Student: A tryptophan on one of the target's strands stands out at this site. What are we working with?

The target is an N-acetyltransferase domain-containing protein: MQIQHQDDAQQGEFFILNDQGDRIAEFNYIWQGPEKFVANHTWVDDSLRGQGVARKLLDAAVEFARQKHVKIVPICSYVEVMFRRDKSLADVAA

The starting binder is an antibody Fv: VH: QVQLVQSGAEVKKPGASVKVSCKAFGYTFTINEMHWVRQAPGQGLEWVGWINPYNGHAKYAQKFQGRVTMTRDTSISTAYMELSRLRSDDTAVYYCARRINVLGGGSKEVWGQGTMVTVSS VL: DIQMTQSPSSVSASVGDRVTIACRASQDIYEILNWYQQRPGKAPQLLIYAADNLQSGVPSRFSGSGSGTDFTLTINSLQPEDFATYYCQQELGDLQTFGGGTKLEIK

The predicted pose of the binder on its target:
């Protein structure tokens, strides 16, 4: 299961495809200036539930934010809850 | 300021299709997913699906898989839901809805006014 | 799909009463649960997001609690405008679901 990343300098996404090329998990975001991006949706296909896929997508986005020295604005309910529950993510929380 | 305006009521016969539009105002259309929810008369809320306006990808509830198509036109900030092979139990008010995060003030969710679709023989 | 079970399906109460509405998820949804209010003839309105966060503009007499599978909406000191139908909704999966609703009626 390989996480792929696309970013066109306006919006971006971390996503997973099945063998047929269908999206089965996604974390998408939108840049709000050079210092932060908005995490607007995280979803995982039901077939992947229980494998920690949503957290793996979040971790990829967090690593990206750390490398870019930017913050994540948690519009997505999943990300908002994870930022509340896991204080180790505080360095990227906007 | 932020508003979702839906197309008008529709009356359809069984077997027909209906396409409901939802035009967005007052925010960047591509920033959040658009959800569609319906409510049959006297019944509860039923989630139909969502579309990501940025990339056009959509997901549908199993009940509607194969009968619903969600699309959008970013040039006019409008989302569409098309439901085919209509049955009398598709009679419902159809809503579009989305969440808008308010900087420094939490999240806000906006719903359209609803579109009544009546399917009768 | 994650099934959401609401109870009770209806409740009669008087202005000034305290009402509690329950919602149970068929599997762990962490705190990723919303509560909606729907007045007759109106679109639903978000009251509570992420289990216990009040939406902007919602009176403080509304509160939410819970985590995992069991969630509660509480309305303290009911007002006339609170007589409506209330729904919970999970947002964890790509296939979202609502509870069956709780109709709050004037006694």
């Amino acid at each position: 299961m390989q996480i792929q990343h696309q970013d066109d300098a306006q919006q971006g996404e971390f996503f997973i495809l099945n063998d047929q090329g269908d999206r089965i998990a996604e974390f998408n975001y939108i840049w709000q200036g050079p210092e932060k991006f908005v995490a607007n949706h995280t979803w995982v296909d039901d077939s992947l539930r229980g494998q920690g896929v949503a957290r793996k997508l979040l971790d990829a986005a967090v690593e990206f934010a750390r490398q870019k020295h930017v913050k994540i604005v948690p519009i997505c309910s999943y990300v908002e809850v994870m930022f509340r529950r896991d204080k180790s993510l505080a360095d990227v929380a906007a | 300021q932020v508003q979702l305006v839906q197309s008008g009521a529709e009356v359809k016969k069984p077997g027909a299709s209906v396409k409901v539009s939802c035009k967005a105002f007052g925010y960047t259309f591509t920033i959040n997913e658009m959800h569609w929810v319906r409510q049959a008369p006297g019944q509860g809320l039923e989630w139909v699906g969502w579309i990501n306006p940025y990339n056009g990808h959509a997901k549908y509830a199993q009940k509607f898989q194969g009968r619903v198509t969600m699309t959008r036109d970013t040039s006019i900030s409008t989302a569409y839901m098309e439901l085919s092979r209509l049955r009398s139990d598709d009679t419902a008010v159809y809503y579009c809805a989305r969440r808008i995060n308010v900087l420094g003030g939490g999240s806000k969710e906006v719903w359209g006014q609803g579109t009544m679709v009546t399917v009768s023989s | 799909d994650i099934q959401m079970t609401q109870s009770p399906s209806s409740v009669s109460a008087s202005v000034g009463d305290r009402v509690t509405i329950a919602c149970r998820a068929s599997q762990d949804i962490y705190e990723i649960l919303n509560w909606y209010q729907q007045r007759p003839g109106k679109a639903p309105q978000l009251l509570i997001y992420a289990a216990d966060n009040l939406q902007s503009g919602v009176p403080s007499r509304f509160s939410g609690s819970g985590s995992g599978t069991d969630f509660t909406l509480t309305i303290n000191s009911l007002q006339p405008e609170d007589f409506a139908t209330y729904y919970c909704q999970q947002e964890l999966g790509d296939l979202q679901t609502f509870g069956g609703g709780t109709k709050l009626e004037i006694k």

Tutor: That is target Trp43, near a helix bearing Ser77 and Tyr78. HC and LC mark the binder's heavy and light chains, each numbered sequentially. All structures and binding effects here are computed, not measured.

Student: The first trial changes LC glutamate 31 to aspartate. How does it fare?

Tutor: Predicted affinity is lower. In CDR-L1, Glu31 rests against target Val81 and forms a salt bridge with Arg85. The variant has no reliable pose, but aspartate keeps the charge, so its shorter reach is the likely problem. The start remains our working design.

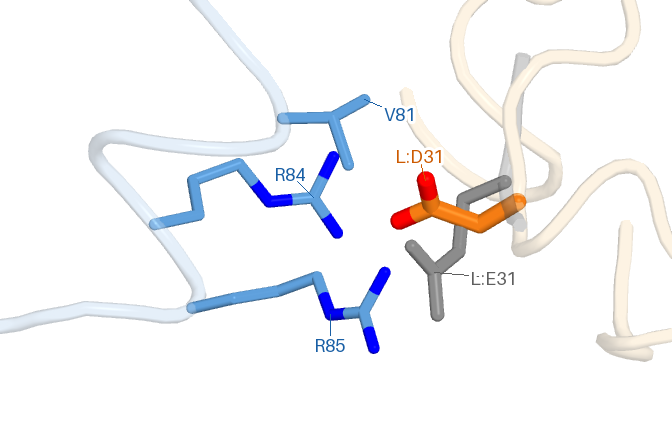
LC glutamate 31 (gray) to aspartate (orange), with target Val81, Arg84 and Arg85 in blue. Dashes in these pictures mark polar contacts in a single prediction; a bond that most other predictions lack is treated as absent in the text.

Student: What about HC isoleucine 31 to asparagine, glutamate 33 to lysine and glutamate 109 to aspartate?

Tutor: The calculation disfavors them. In CDR-H1, Ile31 touches target Ile30 and Glu33 hydrogen-bonds to target His41, while HC Glu109 has no steady partner. The new contacts are uncertain; lost nonpolar packing or the reversed charge could be responsible.

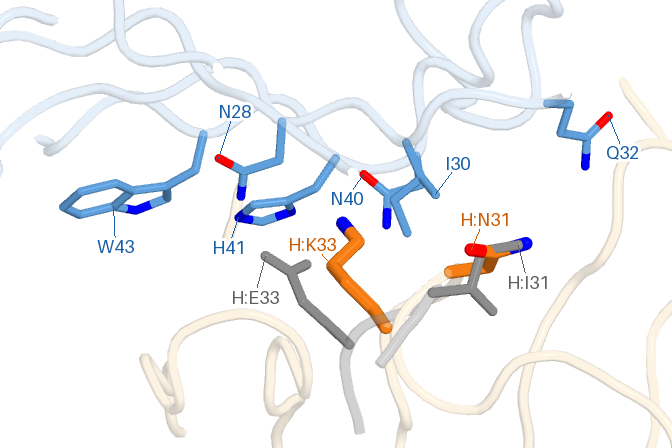
HC isoleucine 31 to asparagine and glutamate 33 to lysine, with target Ile30, Asn40 and His41.

Student: And HC tryptophan 50 to glutamine, with LC glutamate 31 to arginine and isoleucine 32 to valine?

Tutor: That set is inferior by the score. HC Trp50 lies against target Trp43, and LC Ile32 against target Tyr78 and Val81. No clear pose emerges, but both side chains shrink, and LC Arg31 may repel target Arg85.

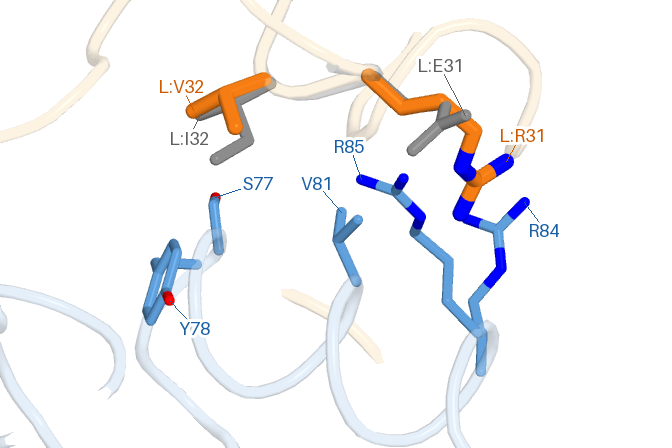
LC glutamate 31 to arginine and isoleucine 32 to valine, with target Tyr78, Val81 and Arg85.

Student: How about LC isoleucine 32 to phenylalanine with glycine 93 to aspartate?

Tutor: Predicted affinity is lower. LC Gly93 only grazes target Val44, while LC Ile32 already fits against the helix, where a ring might be crowded. Without a dependable pose, neither swap can be singled out.

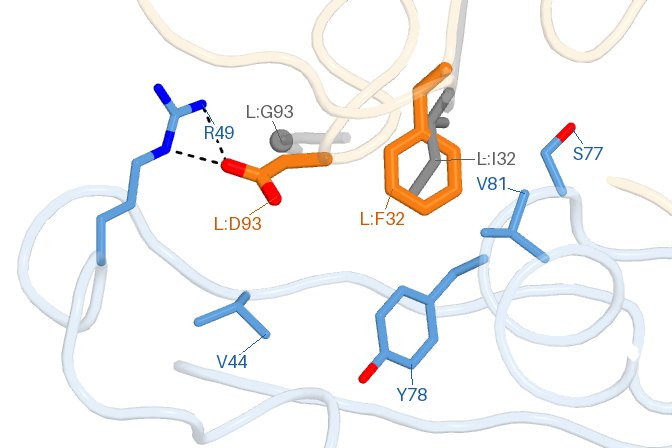
LC isoleucine 32 to phenylalanine and glycine 93 to aspartate, with target Val44, Tyr78 and Val81.

Student: What does HC threonine 30 to serine do?

Tutor: The score is essentially unchanged. Thr30 merely brushes target Gln11, Ile30 and Asn40, and serine makes no lasting contact, so the methyl group seems to matter little. We keep threonine.

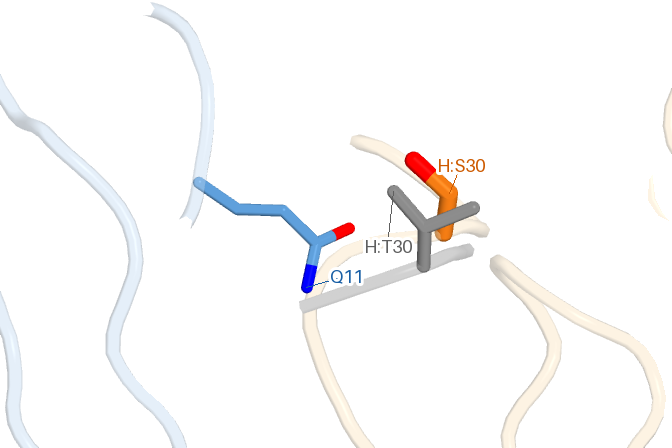
HC threonine 30 to serine, with target Gln11.

Student: Next comes HC arginine 99 to leucine, with LC tyrosine 30 to phenylalanine and leucine 92 to tyrosine.

Tutor: This trial is disfavored by the calculation. Arg99, in CDR-H3, hydrogen-bonds to target Ser77, which leucine's side chain cannot do. The two LC residues start with only glancing contacts. That bond is a plausible loss, though the variant cannot be placed reliably.

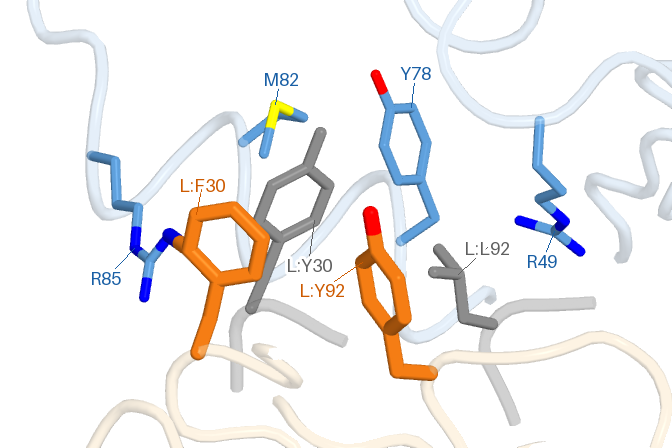
LC tyrosine 30 to phenylalanine and leucine 92 to tyrosine, with target Arg49, Tyr78 and Arg85.

Student: And HC isoleucine 31 to leucine, asparagine 52 to serine and tyrosine 54 to leucine?

Tutor: Predicted affinity is about the same. Leu31 adds packing against target Val38, and Leu54 meets target Gln11, Asn28 and Ile30. However, hydrogen bonds to target Glu26, Asp8 and, elsewhere, Arg84 disappear. Gains and losses seem to cancel, and the swaps are not kept.

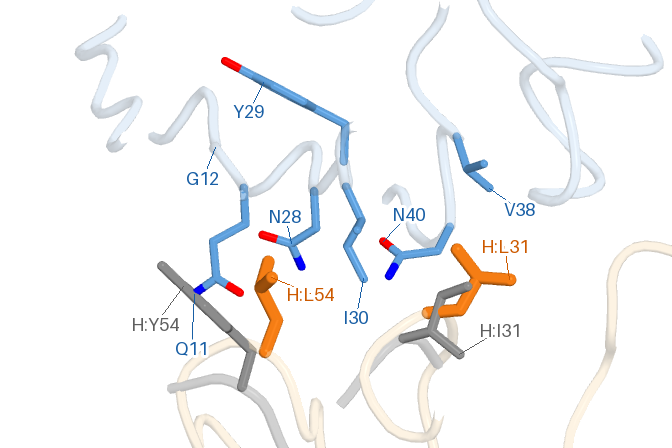
HC isoleucine 31 and tyrosine 54, each to leucine, with target Gln11, Asn28, Ile30 and Val38.

Student: What of HC asparagine 101 to glutamine with LC tyrosine 49 to lysine?

Tutor: They come out about level by the score. HC Gln101 keeps target Ile75 and also reaches Val38. LC position 49, in the framework, trades packing against target Glu80 for a hydrogen bond to the Ile75 backbone. New contacts need not bring a gain, and the working design stays.

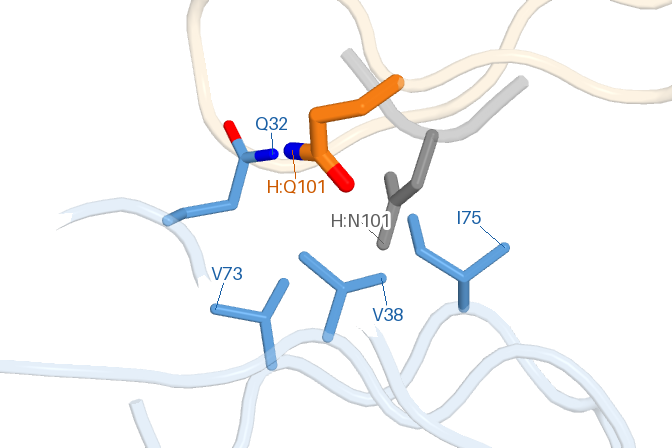
HC asparagine 101 to glutamine, with target Val38 and Ile75.

Student: Then HC asparagine 55 to valine and leucine 103 to tryptophan?

Tutor: The pair is inferior by the score. Valine cannot reproduce Asn55's hydrogen bond to target Glu13, and tryptophan adds bulk where Leu103 has no stable contact. Either might hurt; the pose is too uncertain to say.

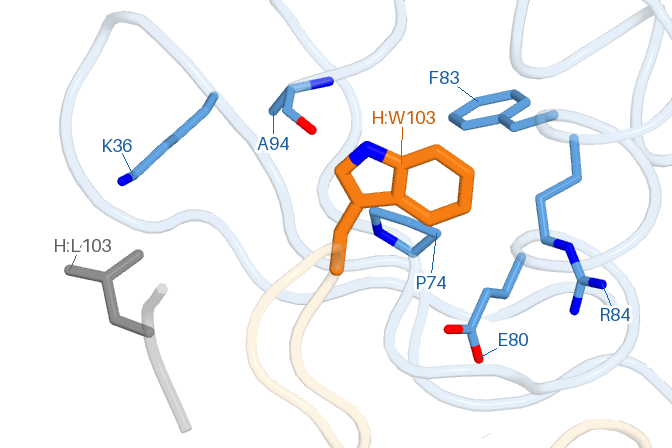
HC leucine 103 to tryptophan, with target Pro74, Glu80 and Phe83.

Student: What happens with HC asparagine 101 to tyrosine and LC glycine 93 to glutamate?

Tutor: Predicted affinity is higher, and this becomes the working design. HC Tyr101 covers target Val38 as well as Ile75. In CDR-L3, Glu93 packs against target Val44 and Ala54 and forms a salt bridge with Arg49. Neighboring LC Asp94 gains a hydrogen bond to target His41 and no longer sits near the like charges of Asp45 and Asp46. Both swaps plausibly fill unused space, but their shares cannot be separated.

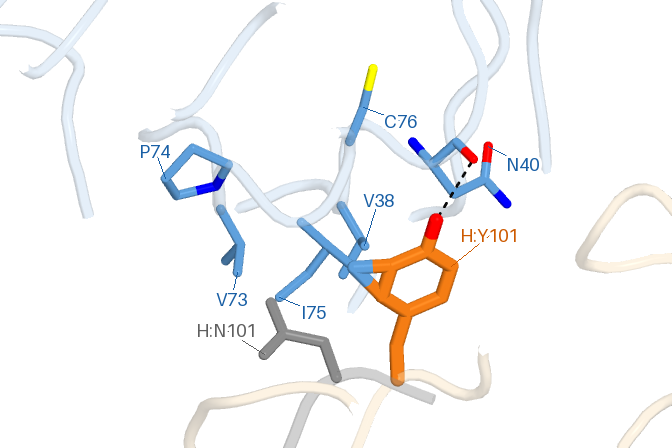
HC asparagine 101 to tyrosine, with target Val38, Val73 and Ile75.

Student: And HC arginine 99 to tyrosine, alone?

Tutor: It is strongly disfavored by the calculation. Arginine hydrogen-bonds to target Ser77, whereas tyrosine yields no trustworthy pose. Together with the earlier leucine variant, this suggests the position needs a long, positively charged donor.

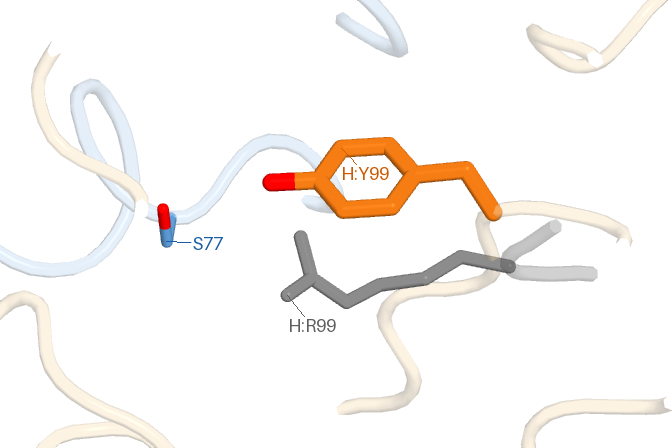
HC arginine 99 to tyrosine, with target Ser77.

Student: How about HC histidine 57 to glutamate and valine 102 to arginine, with LC glutamate 93 to phenylalanine?

Tutor: The result is superior by the score, and all three carry forward. LC Phe93 gives up the salt bridge but nestles among target Thr42, Trp43, Val44, Arg49, Ala54 and Tyr78. HC Glu57 loses histidine's packing against target Arg23 and Trp43 and sits near the like-charged Glu26, while HC position 102 has no steady contact either way. The pose shifts, loosening HC Ile31. The ring filling a pocket is the likeliest explanation, though no variant isolates it.

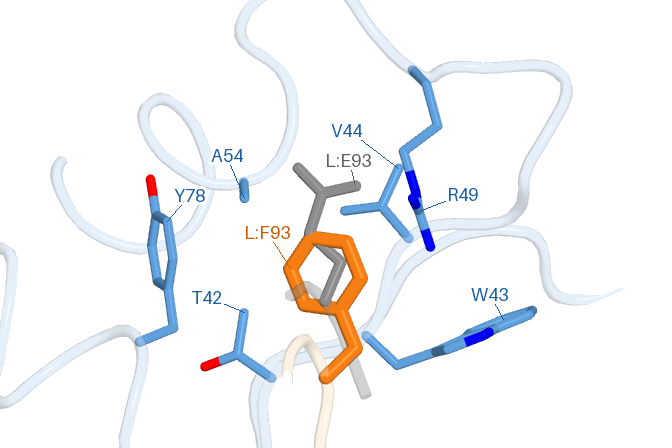
LC glutamate 93 to phenylalanine, with target Trp43, Val44, Arg49, Ala54 and Tyr78.

Student: What about HC isoleucine 31 to asparagine with LC glutamate 91 to proline?

Tutor: Predicted affinity is much lower. HC Ile31 now only skims the target, but LC Glu91 hydrogen-bonds to target Ser77. Proline would remove that bond and could distort CDR-L3. With two swaps and no reliable pose, that remains an inference.

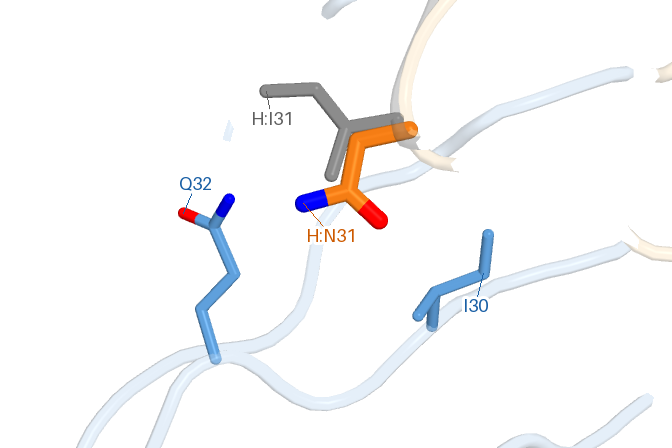
HC isoleucine 31 to asparagine, with target Ile30 and Gln32.

Student: And HC tyrosine 54 to glutamate and arginine 102 to valine, plus LC glutamate 31 to aspartate?

Tutor: That is far inferior by the score. Tyr54, in CDR-H2, leans on target Gln11 and Ile30, a patch that may suit a charge poorly, and the LC swap is already disfavored alone. HC Arg102 has no steady contact to lose. The new pose is unresolved.

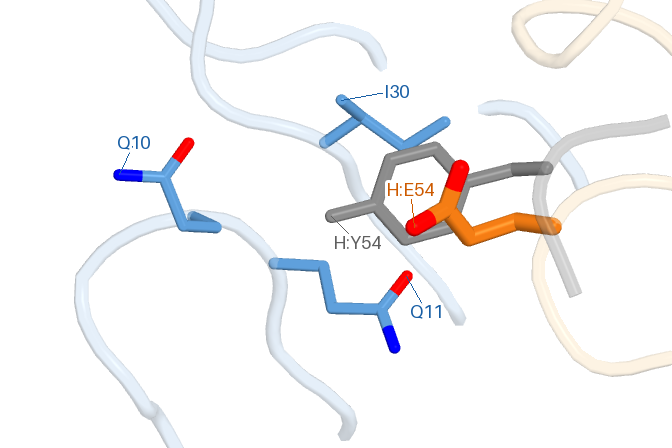
HC tyrosine 54 to glutamate, with target Gln10, Gln11 and Ile30.

Student: What does HC glutamate 33 to phenylalanine do?

Tutor: It is strongly favored by the calculation and joins the working design. In the shifted pose, Glu33 hardly reaches target Asn40 and His41, whereas Phe33 packs against His41. HC Ile31 also regains a backbone hydrogen bond to target Asn40 and settles onto Val38 and Ile75. This swap earns the credit alone, probably because the ring seats CDR-H1 better.

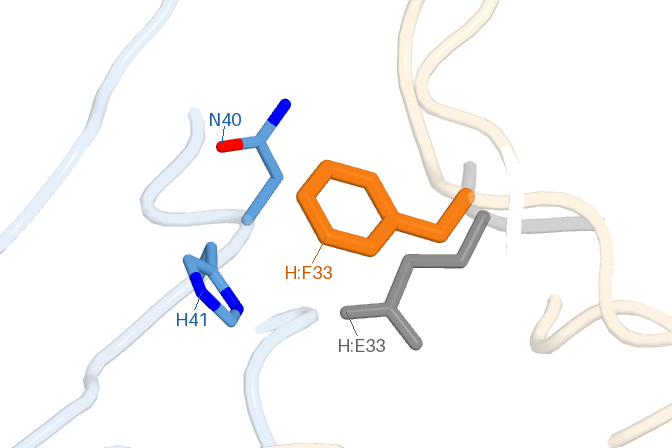
HC glutamate 33 to phenylalanine, with target Asn40 and His41.

Student: And HC tyrosine 54 to leucine, arginine 102 to phenylalanine and lysine 108 to phenylalanine?

Tutor: Predicted affinity is far lower, so none is kept. Leu54 retains target Gln11 and Ile30, and position 102 still has no steady partner. Phe108, however, loses lysine's salt bridge to target Glu80, and CDR-H1 sheds some packing. The missing bridge is a reasonable suspect, though it is not isolated.

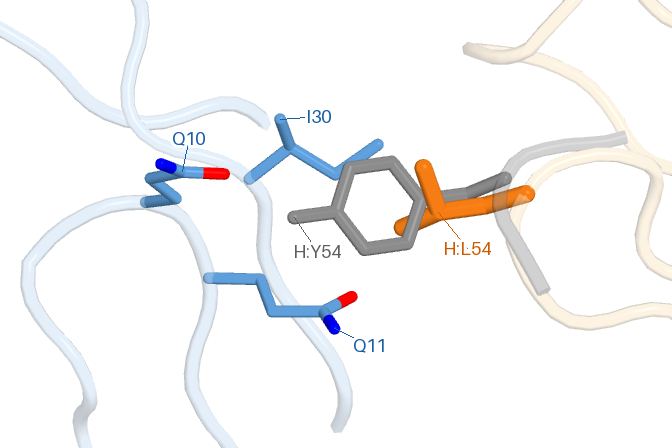
HC tyrosine 54 to leucine, with target Gln10, Gln11 and Ile30.

Student: Which design ranks highest overall?

Tutor: The one with HC Phe33, Glu57, Tyr101 and Arg102 and LC Phe93, which is far superior to the start by the score and has a confidently modelled interface: VH: QVQLVQSGAEVKKPGASVKVSCKAFGYTFTINFMHWVRQAPGQGLEWVGWINPYNGEAKYAQKFQGRVTMTRDTSISTAYMELSRLRSDDTAVYYCARRIYRLGGGSKEVWGQGTMVTVSS VL: DIQMTQSPSSVSASVGDRVTIACRASQDIYEILNWYQQRPGKAPQLLIYAADNLQSGVPSRFSGSGSGTDFTLTINSLQPEDFATYYCQQELFDLQTFGGGTKLEIK

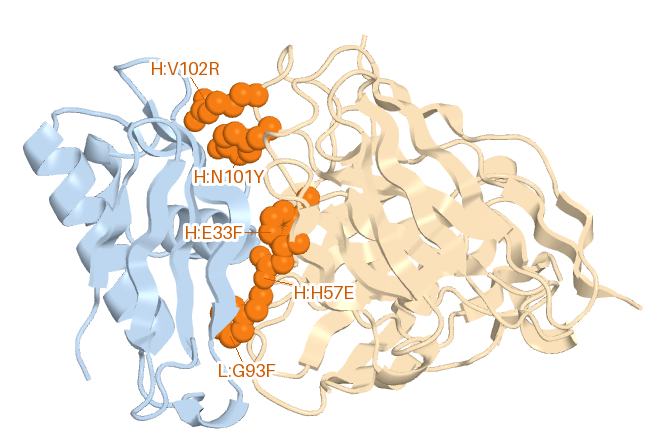
The final complex, with the target pale blue, the binder pale orange and side chains that differ from the start as orange spheres.

Student: So what does this target want from a binder?

Tutor: The predictions favor aromatic rings at HC 33, against target His41, and probably at LC 93, among target Trp43, Val44 and Tyr78, and HC 101, over target Val73, Pro74 and Ile75. Packing from HC Ile31, HC Tyr54 and LC Ile32 supports them.

Along the target's helix, they favor long, charged side chains: HC Arg99 and LC Glu91 bonding to Ser77, HC Arg99 and Lys108 pairing with Glu80, and LC Glu31 reaching Arg85. They argue against shortening LC Glu31 or replacing HC Arg99 and, less directly, against proline at LC 91, an acid at HC 54 or losing the charge at HC 108. Rings appear to pay where they have a surface to cover and leave those helix contacts intact.